Designing a minibinder against YtfJ

A phenylalanine on one helix of YtfJ, an uncharacterized Escherichia coli protein, is the landmark of the site covered by this 72-residue minibinder. All structures here are computed, not measured, as is every verdict on whether a swap strengthens, weakens or maintains binding.

The target sequence: HQFETGQRVPPIGITDRGELVLDKDQFSYKTWNSAQLVGKVRVLQHIAGRTSAKEKNATLIEAIKSAKLPHDRYQTTTIVNTDDAIPGSGMFVRSSLESNKKLYPWSQFIVDSNGVALGAWQLDEESSAVVVLDKDGRVQWAKDGALTPEEVQQVMDLLQKLLK

The starting binder: ERIEEMIDRMVEVVKRHGVDDAGAFFAFLPEAKLESYITALERRLRESSGEEARYVQALLDEARRIYERRRQ

Folding the sequences together gives this model.
């Protein structure tokens, strides 16, 4: 991966599809770019739109949900890469993300239909990457792949430290 | 109502491409919604026969596998 501690992520823009927005019960997409990763402490996750990739870091996501981090200072940002050859699978993934946006409107969901983030950040295909960002959008911790239980604890401890 | 329509679409995808194409739907679904789909798939299976029952069973097996993995 191309994440370096103390730096912001390499700049990207995602226009197809972009950020999933829910406004007055209506879903739409708007252009998103990585400059928007400032203002809050953040876990940035990049996930291939496949079952195996989603399952790789489920333990971390459940730990974050259970910690009930303050929405005014913390945000999870999830980029889902739907750049696959299988027709129709992107529609199913997008439909599930709409259900998530209803339940977790404070979370940010981005759909990347062209693998822009995968290429620019040199991430592994069919995988899940995790990045911890401070409120200035600077990388504090990063891994491309499944976190061990020890790494999950390291991330949770780091989030608490950053949110002090 | 909406669950039944989505199940109809998933059955069509399983017919043409296999269950793996539909599995991502369940994997990205919130747990409570996944439980609702499992219940609806169980009901659909009891009411189905022949070829449709095979497709519904494949979807139910995948949804159950994903659900149980989340709880480990």

That phenylalanine is the target's F92, and the binder surrounds it with M6, R9, M10 and V13 from helix 1 and F25 from helix 2. Binder helix 4 faces the target's T51 and E55. Each round alters the current lead, initially the starting binder.

What does F25S do to a helix 2 residue that rests against the target's F92 and shares a backbone hydrogen bond with its S96? The variant scores far below the current lead and is dropped. It cannot be placed reliably on the target, but serine is probably too small and polar to replace a ring beside F92.

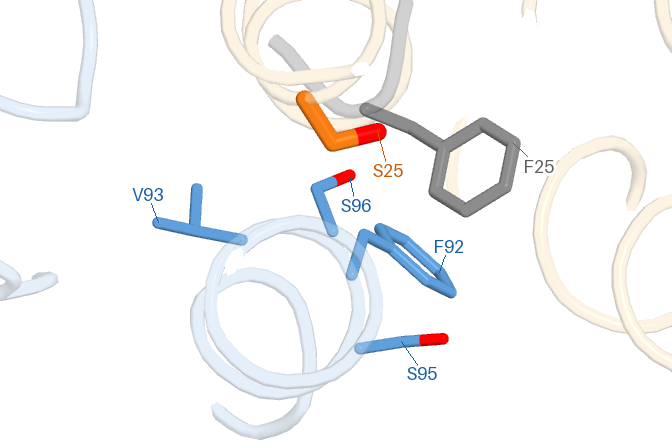
F25S, with the old side chain in gray, the new one in orange and the target's F92, V93, S95 and S96 in blue. Here and below, any dashes link polar atoms that lie close in one sampled model; the text counts only contacts that most of the models share.

What about F28V, further along helix 2? The phenylalanine lies among the target's I47, G49, K54, V80 and V93, with a backbone hydrogen bond to N100. The valine version is expected to be a far weaker binder and is discarded. Its modelled position is uncertain; presumably a short, branched side chain cannot fill this largely nonpolar pocket.

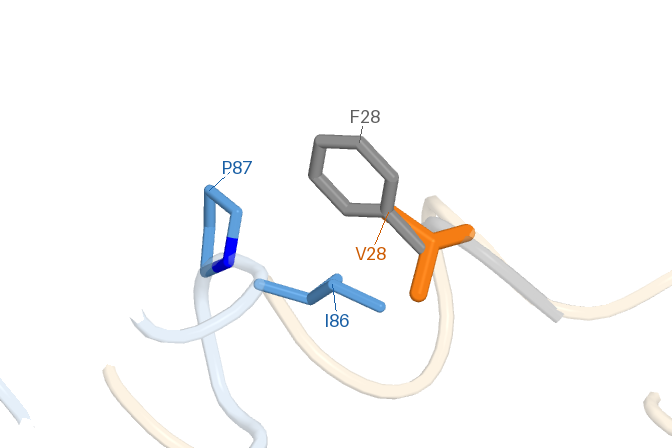
F28V, with the old binder laid onto the new pose and the target's I86 and P87 drawn.

How does D20E+R65Y fare? D20 in helix 2 has no lasting target contact, while R65 in helix 4 forms a salt bridge with the target's E55. The pair is inferior by the score, so the lead stands. E20 grazes the target's T51, and Y65 finds no stable partner. Binder H17 now meets the target's I86 and P87, but binder D21 comes near the like-charged target D84. The lost bridge and that repulsion are plausible costs, though neither swap is tested alone.

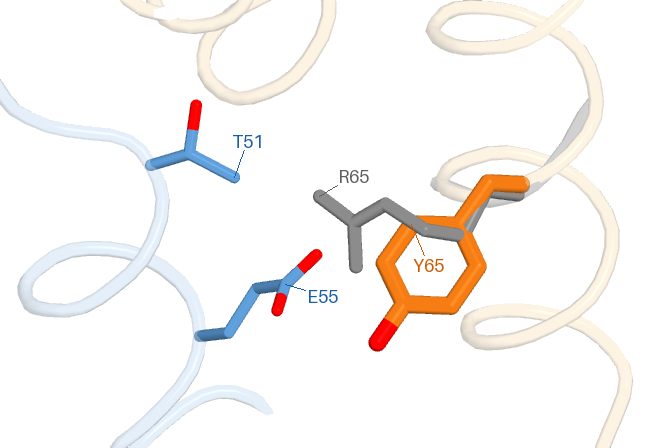
R65Y, shown with the target's T51 and E55.

What comes of G23S, where the helix 2 glycine makes a backbone hydrogen bond to the target's T51? This design scores far above the current lead and replaces it. Serine keeps the backbone bond and adds a side-chain hydrogen bond to T51. That bond likely explains the gain, perhaps helped by a less flexible backbone.

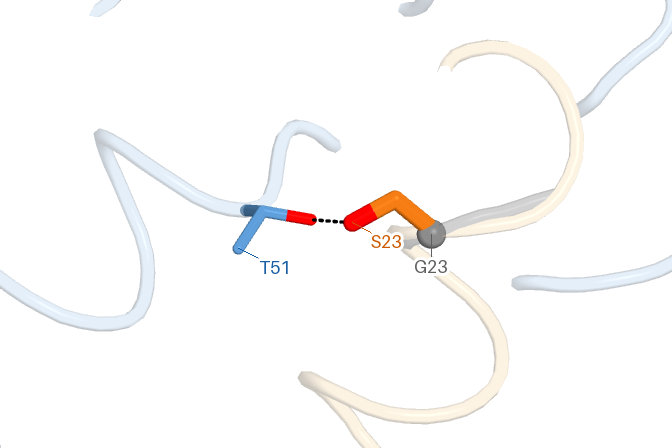
G23S beside the target's T51.

And A24Y+R69H? A24 in helix 2 has a backbone hydrogen bond to the target's T51, and R69 in helix 4 leans on the target's E55 and forms a salt bridge with it. The result is far inferior by the score and is set aside. No trustworthy arrangement of the complex emerges. Tyrosine may be too bulky for the spot, and histidine, shorter than arginine and mostly neutral, may lose the bridge, but the effects cannot be separated.

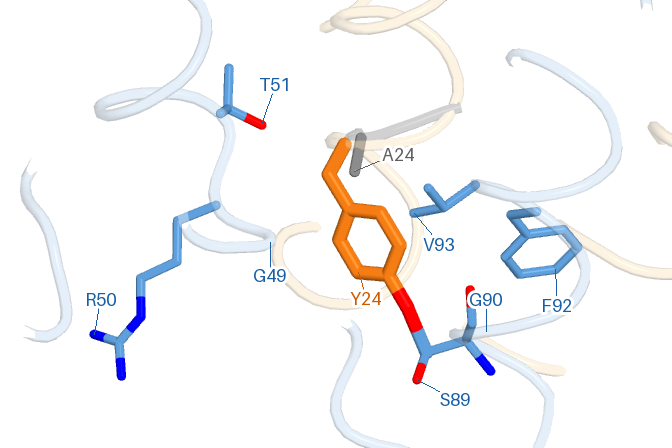
A24Y amid target residues including R50, T51, S89 and F92.

What happens with D21I, at a helix 2 aspartate that touches the target's I86? The design is expected to be a stronger binder and becomes the current lead, with S23 retained. I21 lies along the target's I86, G88 and S89, although binder R9 slips off target M91 and binder F28 off target V93. A nonpolar side chain probably suits this uncharged patch better than a carboxylate, which is costly to shield from water.

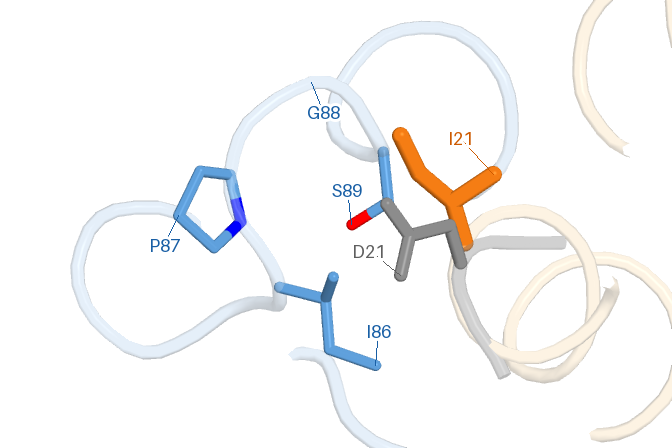
D21I with the target's I86, P87, G88 and S89.

Does the neighbouring swap D20V matter, given that D20 now brushes the target's I86? It scores level with the current lead and is not kept. V20 settles against I86, while binder I21 trades I86 and G88 for the target's F92, and binder F28 picks up target R50. Contact seems to be redistributed more than added.

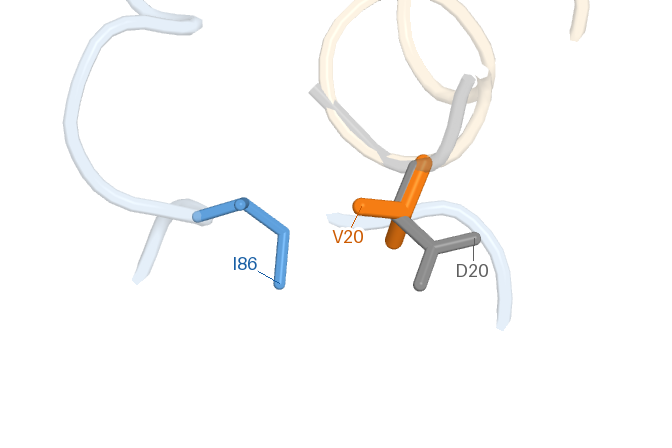
D20V next to the target's I86.

Where does I21F+L29S leave things? I21 lies on the target's I86, G88 and S89, and L29, in the loop after helix 2, rests on the target's S96. The combination scores below the current lead, which stays. F21 touches the target's S89 and F92, and S29 hydrogen bonds to S96. Among other shifts, binder R2 gains a salt bridge to target E98, while binder I66 and R69 lose their packing against target T51 and E55. The new polar contacts may not repay the lost packing, and either swap could be responsible.

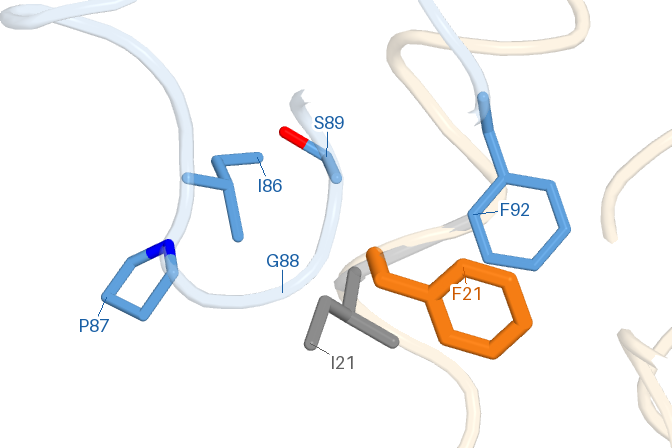
I21F with the target's I86, P87, G88, S89 and F92.

What is the effect of R9L in helix 1, where the arginine now only skims the target's M91 and F92? Predicted binding is essentially unchanged, and R9 stays. Leucine sits more fully against both residues, and binder F28 regains target V93. These contacts do not explain the lack of a gain.

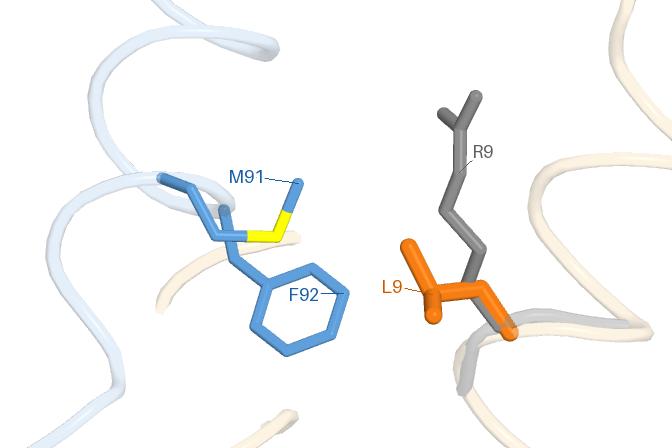
R9L facing the target's M91 and F92.

How about M10Q, at a helix 1 methionine lying against the target's F92? It ties with the current lead and is not adopted. Glutamine still reaches F92, suggesting that this position accepts a polar side chain of similar length.

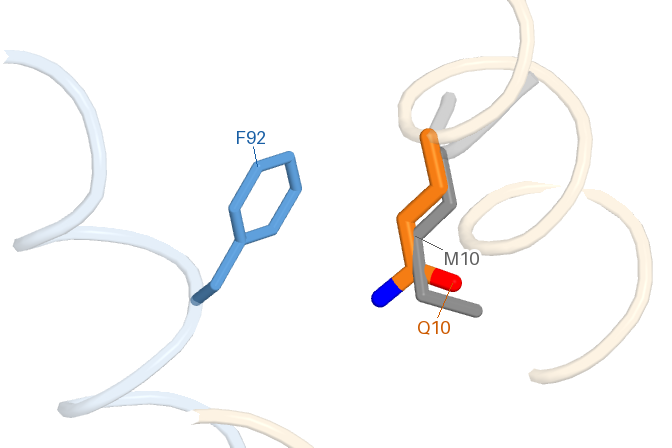
M10Q beside the target's F92.

What does M10L+R69K bring, with M10 against the target's F92 and R69 both touching and salt-bridging the target's E55? The pair is slightly superior by the score, and both swaps enter the current lead. L10 stays on F92, and K69 stays on E55 without the salt bridge. Binder I21 exchanges target G88 for F92, and binder F28 recovers target V93. Subtly better packing may account for the small gain, which this round cannot assign to either swap.

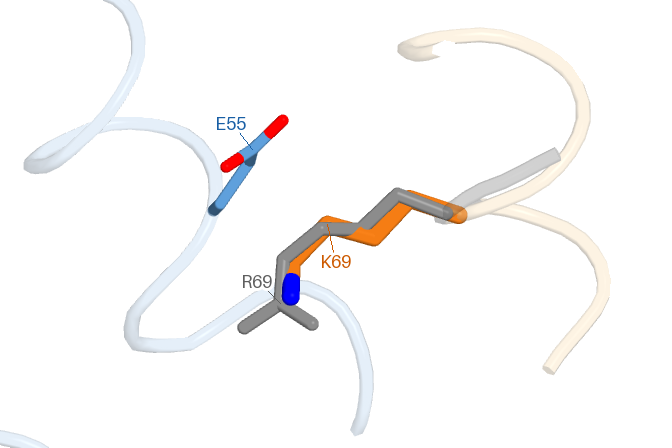
R69K beside the target's E55.

What if L10M returns the leucine on the target's F92 to methionine? The two designs score about the same, so L10 remains. Methionine also touches F92, while the preceding shifts at binder I21 and F28 reverse. This hints that the earlier slight gain owes more to K69 than to that repacking, for reasons the contacts leave unclear.

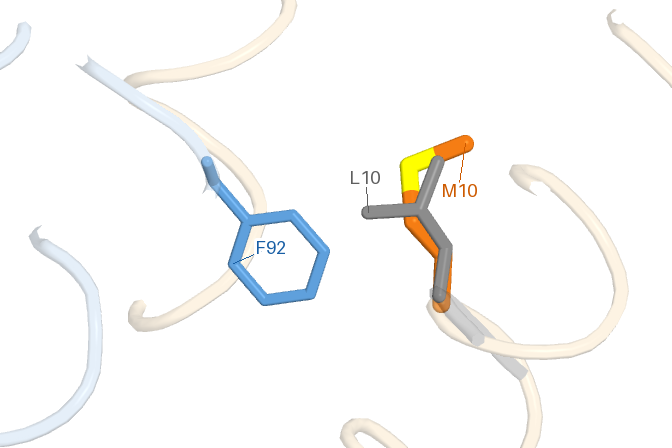
L10M with the target's F92.

How does R2Y play out, in a loop at the binder's N-terminus with no persistent target contact? Expected binding is comparable, and the lead is unchanged. Tyrosine finds no steady partner either, which likely explains the tie, although binder F28 loses touch with target I47.

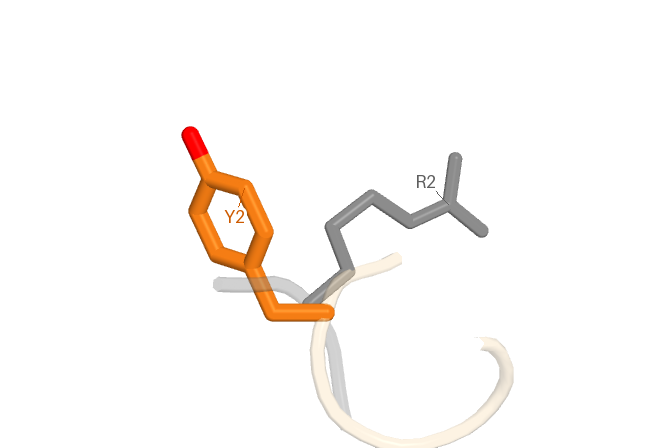
R2Y, with no target residue near enough to draw.

What follows from E35K, a charge reversal at a helix 3 position without regular target contact? It scores on a par with the current lead and is not carried forward. Binder D20 and I21 pick up the target's I86 and G88 respectively, but the lysine stays clear of the target, probably too distant for its charge to count.

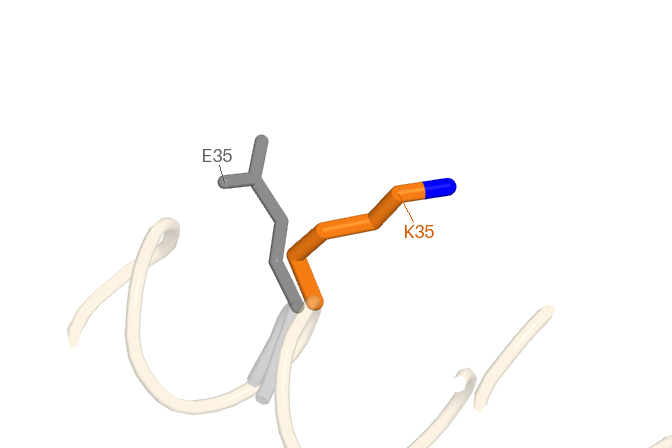
E35K, with no target residue within drawing range.

The best design overall carries M10L+D21I+G23S+R69K. It has a confidently modelled interface and is expected to be a far stronger binder than the start.

Its sequence: ERIEEMIDRLVEVVKRHGVDIASAFFAFLPEAKLESYITALERRLRESSGEEARYVQALLDEARRIYEKRRQ

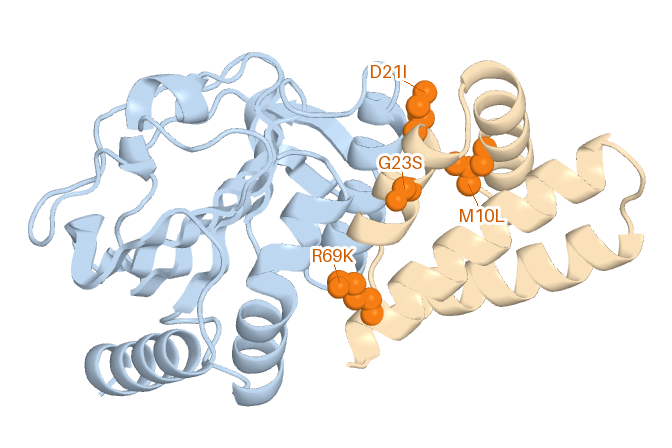
The whole final complex, with the target in pale blue, the binder in pale orange and side chains that differ from the start as orange spheres.

What, then, does YtfJ want from a binder? The predictions favor an interface carried by helix 2, with large aromatic side chains at 25, against the target's F92, and at 28, in the pocket lined by the target's I47, V80 and V93. They favor serine at 23 to hydrogen bond with target T51, and nonpolar isoleucine over aspartate at 21, near target I86 and S89. Facing target E55, they support keeping arginine at 65, with perhaps a slight preference for lysine at 69. Binder positions 2, 9, 10 and 35 tolerate the swaps tried, and 20 tolerates valine. The predictions argue most clearly against shrinking F25 or F28, and more tentatively, since these swaps come in pairs, against bulky rings at 21, 24 or 65 and serine in place of L29.